User: The surface this binder covers is an arginine-rich pair of helices and the neighboring strand edge on a Sphingomonas type II toxin-antitoxin toxin of the RelE/ParE family.

The target is: MRLVFSRPAANDLREIDHWIAHDNPSRAATFVRELRSACRDLLAFPKAYPVDPRYLPIEIHRRSHGRYVIFYRIGQDRLTIIGIVHSARDSGTILAPRLA

The starting 93-residue minibinder is: SEKEILESLLRRLKAALREMRPLGLSALVSELQFTIDFIEMQLEDYEEEEANGEQQQQQQQQEEEDDDVITFADLVDSARDLMAAVAAARAAA

Expert: Its second helix lies against those target helices, and the following loop runs along the strand. All structures and binding outcomes here are computed predictions, not measurements. Each mutant is compared with the parent, the best design so far.

User: Binder E31, in the second helix, salt-bridges target R14 and hydrogen-bonds to target H18. What's the binding verdict on E31K?

Expert: Unfavorable: weaker predicted binding. The mutant has no reliable modelled placement, but lysine probably replaces attraction to R14 with repulsion.

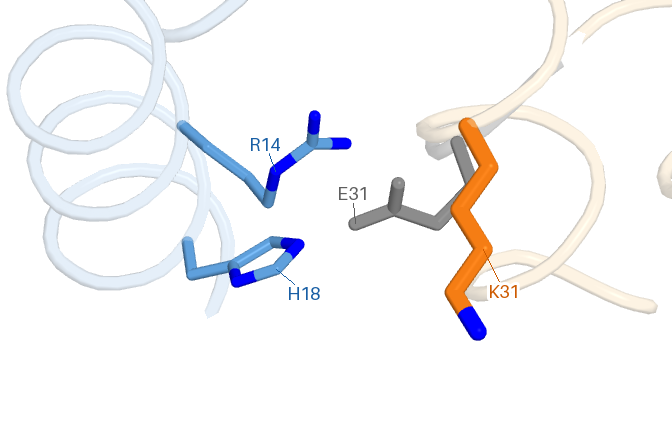
E31K beside target R14 and H18, with the old side chain gray, the new one orange and target residues blue. Each close-up shows one of several predicted models, with close polar atoms joined by dashes; some don't hold up in repeat predictions, and the text doesn't count them.

User: On that helix, F34 rests against target L13, R14 and R36, and F38 against target F5, A10 and R36. How does F34Q+F38M alter the interaction?

Expert: The predicted interaction is diminished, and the binder's position becomes uncertain. Flexible side chains likely cover this patch less well than flat rings, though neither edit is isolated.

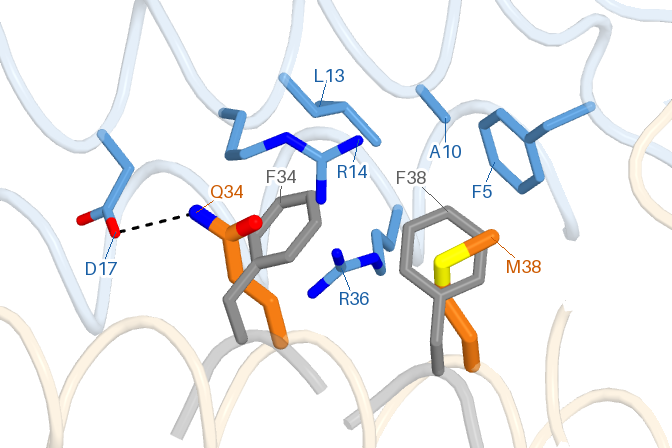
F34Q+F38M with target F5, A10, L13, R14, D17 and R36.

User: E49 in the second helix pairs with target R2, and D74 in the third with target R7. Does E49Q+D74S sacrifice binding strength?

Expert: No, predicted strength is about preserved, and the parent stays. Both new residues only graze their arginines, while binder F34 loses target R36 and binder D37 its bridge to target R33. These links seem dispensable, perhaps because exposed charges are already well served by water.

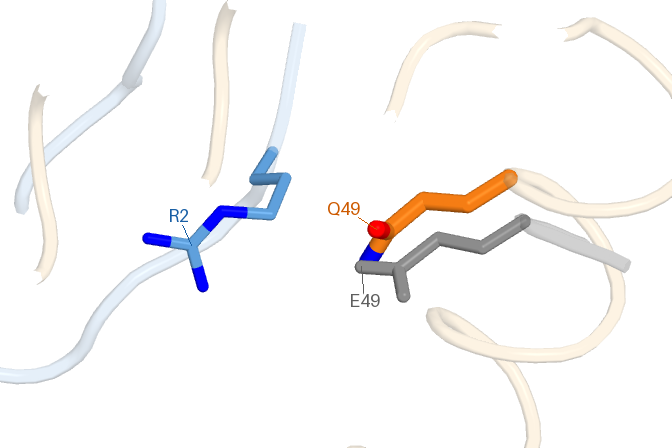
E49Q beside target R2.

User: Also in the second helix, Q33 brushes target R33 and E44 bridges to target R40. Is Q33E+E44F better, worse or equivalent?

Expert: Roughly equivalent in the predictions, so it isn't kept. Binder E33 finds no lasting partner, F44 leans on target R40, and binder E48 loses its bridge to R40. Ring packing may offset the lost charge pairs.

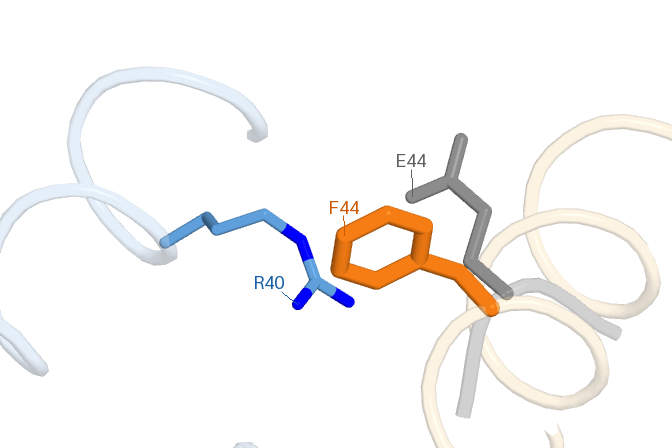
E44F beside target R40.

User: F38 contacts target F5, A10 and R36, and D45, further along the helix, pairs with target R40. What's the verdict on F38Y+D45E?

Expert: Unfavorable: weaker binding is expected, with no dependable structure. The added hydroxyl may suit a nonpolar patch poorly, or the longer acid may misplace its charge.

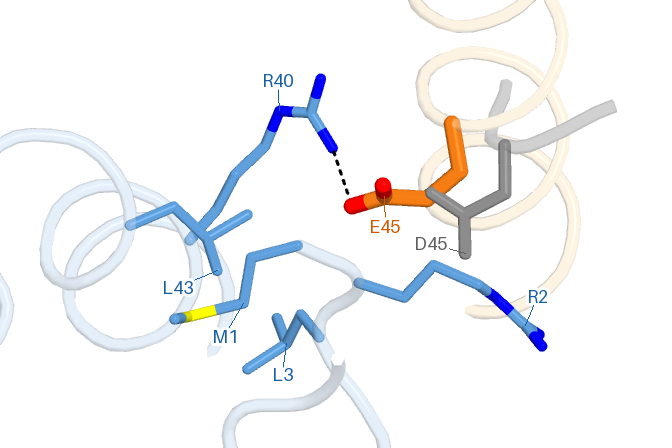
D45E with target M1, R2, L3, R40 and L43.

User: Helix residue Q42 grazes target R2. Loop residue D68 meets target R7 through a backbone hydrogen bond, packing and a salt bridge. What does Q42E+D68N do to the interaction?

Expert: The modelled interaction is enhanced, and this becomes the parent. E42 forms a salt bridge with target R2. N68 keeps the backbone bond and packing, trading its bridge to target R7 for a hydrogen bond. Either edit could be responsible.

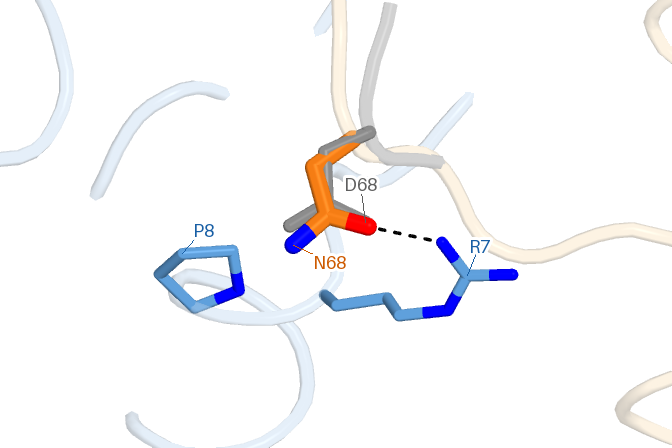
D68N beside target R7 and P8.

User: F34 now sits against target L13 and R14. Loop residue V69 lies on target V4, F5 and S6 and makes a backbone hydrogen bond to target R7. Does F34A+V69H cost binding strength?

Expert: Yes, predicted strength falls sharply, and no trustworthy pose emerges. Alanine probably leaves a gap where the ring was, and the larger, more polar histidine may fit the strand poorly. Their shares can't be separated.

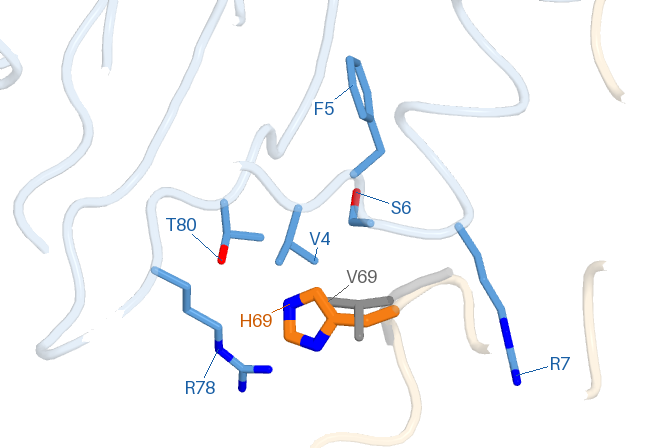
V69H with target V4, F5, S6, R7, R78 and T80.

User: Loop residue D66 skims target R73, and D74 bridges to target R7. Evaluate D66G+D74F.

Expert: A worse predicted binder, with an uncertain placement. Serine was tolerated at binder position 74, so the lost charge is an unlikely sole cause. The bulky ring, or a loop loosened by glycine, may matter more.

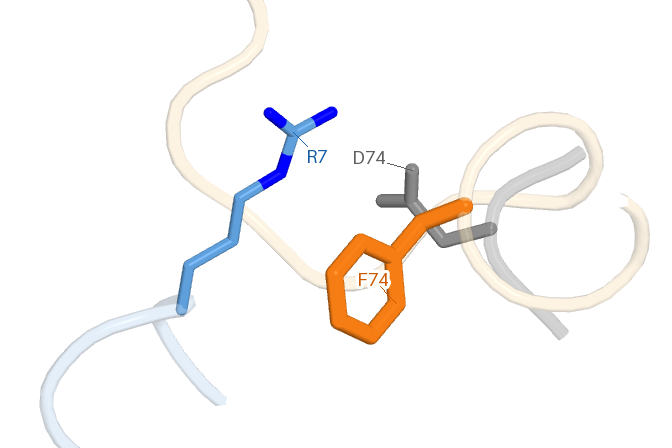
D74F beside target R7.

User: S30, in the second helix, only just reaches target D17 and A21. Loop residue I70 bonds backbone to backbone with target F5 and contacts target R7 and A10. What's the verdict on S30R+I70V?

Expert: Favorable: stronger predicted binding, making this the parent. R30 salt-bridges target D17, rests on A21 and hydrogen-bonds to the backbone of P25. V70 keeps the backbone bond and lies against target F5 and R7, while binder V69 loses its bond to R7. Arginine's reach to an acidic spot plausibly helps, though valine may contribute.

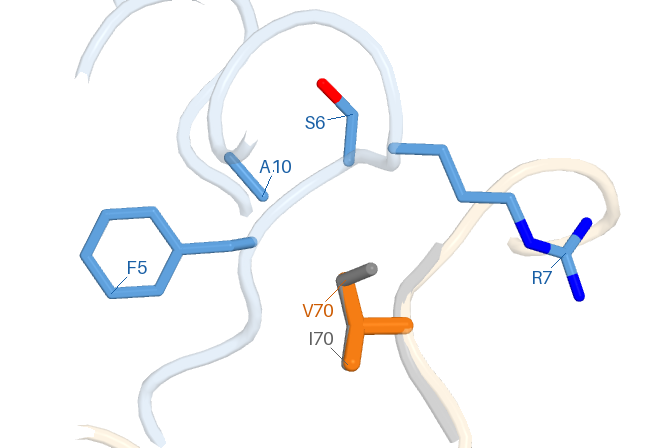
I70V with target F5, S6, R7 and A10.

User: In this parent, F34 contacts target L13, R14 and R36, with a backbone hydrogen bond to R36. How does F34Y change the interaction?

Expert: It is predicted to be diminished. Y34 keeps those contacts and adds a hydrogen bond to the backbone of target A10, but binder F38 loses its packing on A10. Accommodating the hydroxyl may disturb the neighboring ring, so an extra bond needn't mean a gain.

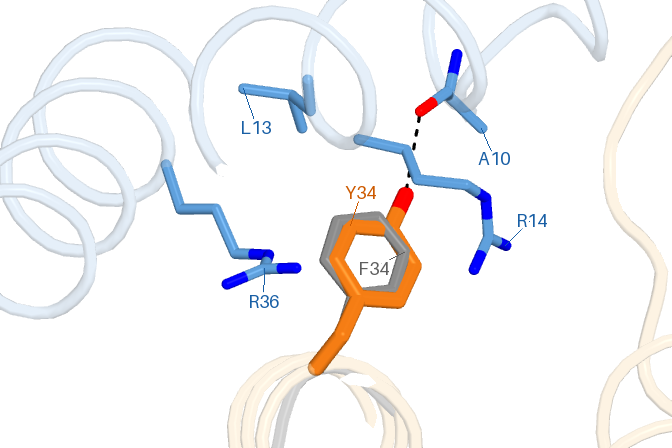
F34Y with target A10, L13, R14 and R36.

User: Along the second helix, D37 bridges to target R33 and R36, also resting on R36, and E48 bridges to target R40. Does D37Q+E48R sacrifice strength?

Expert: No, modelled strength is about preserved, and the parent stands. Q37 hydrogen-bonds to target R36, R48 puts a positive charge near target R40, and binder V69 regains its backbone bond to target R7. These flexible charges can probably adjust cheaply.

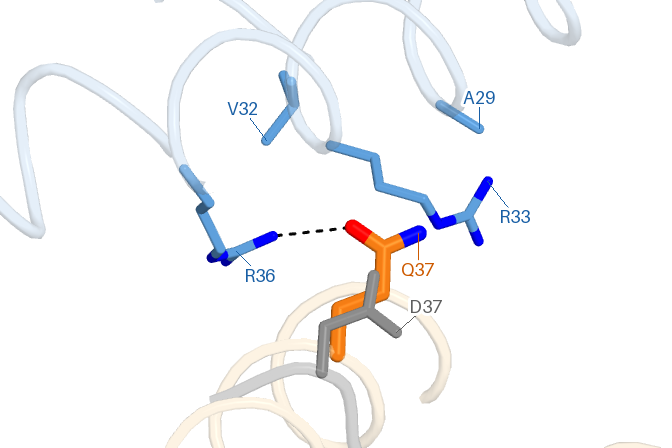
D37Q with target A29, V32, R33 and R36.

User: E48 pairs with target R40, while V70 bonds to target F5's backbone and nestles against F5 and R7. Is E48D+V70R better, worse or equivalent?

Expert: A far worse binder, by prediction. D48 has no stable partner. R70 keeps the backbone bond but loses the packing and approaches the like-charged target R14, while binder V69 slips off target S6. Since binder position 48 tolerated even a charge reversal, V70R is the likelier cause.

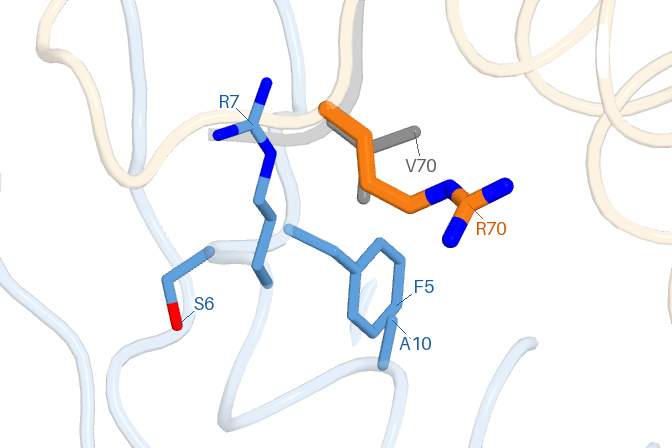
V70R with target F5, S6, R7 and A10.

User: E42 forms a salt bridge with target R2. What's the verdict on E42A?

Expert: Indifferent: no real change in predicted binding, so E42 stays. Alanine makes no lasting target contact. The bridge thus seems to add little, hinting that D68N drove the earlier gain, although the parent has changed since.

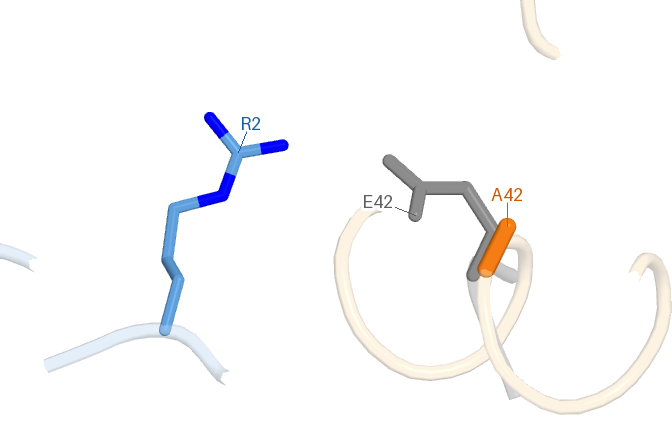
E42A beside target R2.

User: Binder Q33 now hydrogen-bonds to target R33. How does Q33S affect the interaction?

Expert: The predicted interaction is essentially unaltered, and Q33 remains. Serine loses the contact, while binder D37 settles against target R33. As with glutamate here, the position appears to matter little.

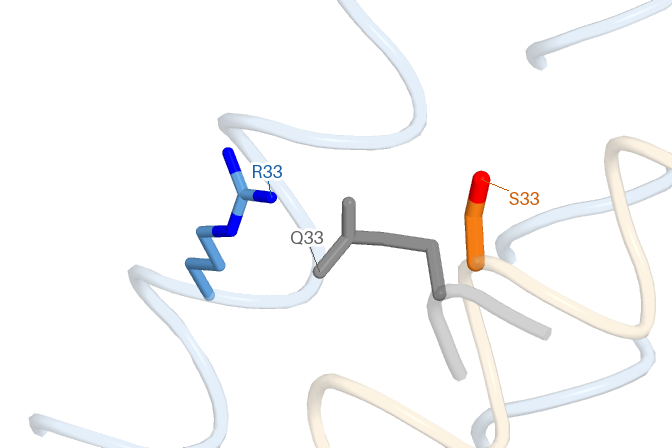
Q33S beside target R33.

User: M41, in the second helix, lies against target L3, F5 and R36. Does M41F sacrifice strength?

Expert: No, predicted strength improves greatly, and this becomes the parent. F41 keeps those partners and adds packing and a backbone hydrogen bond with target R40. Binder R30 also gains contact with target P25, and binder F34 with target D17. The broad, rigid ring likely fills the space between strand and helix better than methionine.

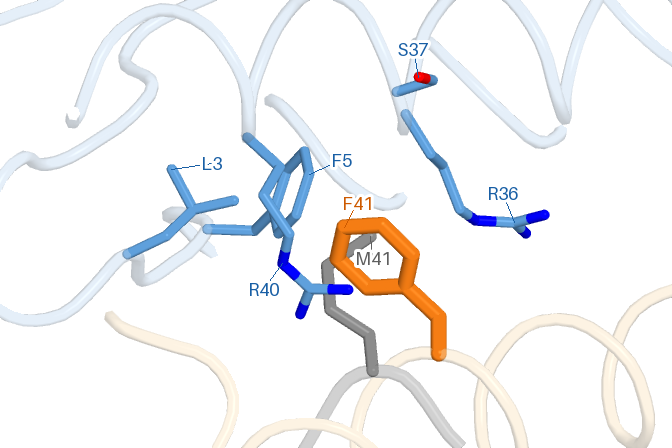
M41F with target L3, F5, R36, S37 and R40.

User: R30 bridges to target D17 and rests on target A21 and P25. Evaluate R30F.

Expert: A worse predicted binder, so R30 stays. F30 lies instead against target R14, D17 and H18, without a salt bridge. Binder E31 loses its bond to target H18, D37 its bridge to target R33, and V70 its packing on target F5. This spot seems to prefer a long, positive side chain.

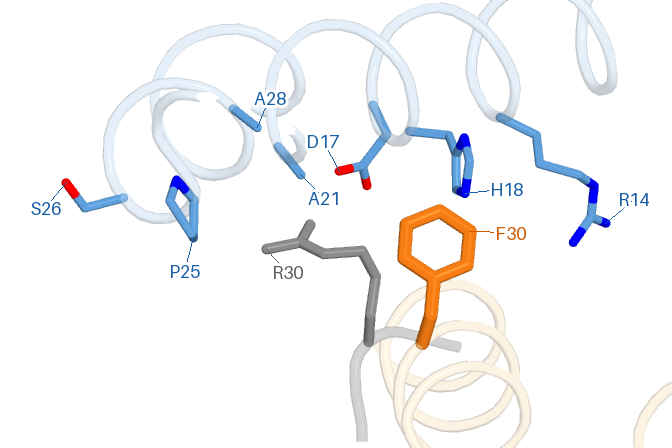
R30F with target R14, D17, H18, A21, P25, S26 and A28.

User: Which design comes out best, and what does this target want?

Expert: The best carries S30R+M41F+Q42E+D68N+I70V. It is predicted to bind far better than the start, with a confidently modelled interface.

Its sequence is: SEKEILESLLRRLKAALREMRPLGLSALVRELQFTIDFIEFELEDYEEEEANGEQQQQQQQQEEEDDNVVTFADLVDSARDLMAAVAAARAAA

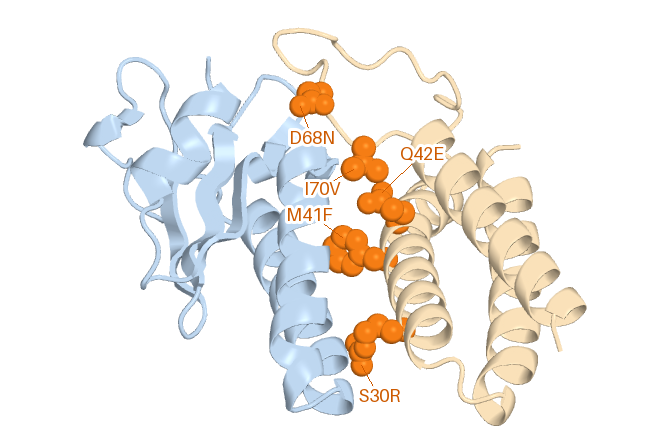
The final complex, with the target pale blue, the binder pale orange and side chains that differ from the start as orange spheres.

The predictions favor a row of phenylalanines at binder positions 34, 38 and 41, covering target L3, F5, A10 and L13 and the stems of nearby arginines. The evidence is direct for 34 and 41, but comes only from paired edits for 38. Beside them, they favor binder E31 facing target R14 and H18, and binder R30 facing target D17.

In the binder's loop, they favor backbone pairing with target F5 and R7, apparently best served by asparagine at 68 and compact nonpolar residues at 69 and 70. Binder positions 33, 37, 42, 44, 48 and 49 look tolerant, and 74 accepts serine.

They disfavor positive charge near target R14, tyrosine at binder position 34 and phenylalanine at 30, and probably also shrinking the central rings or putting bulky polar residues against the strand.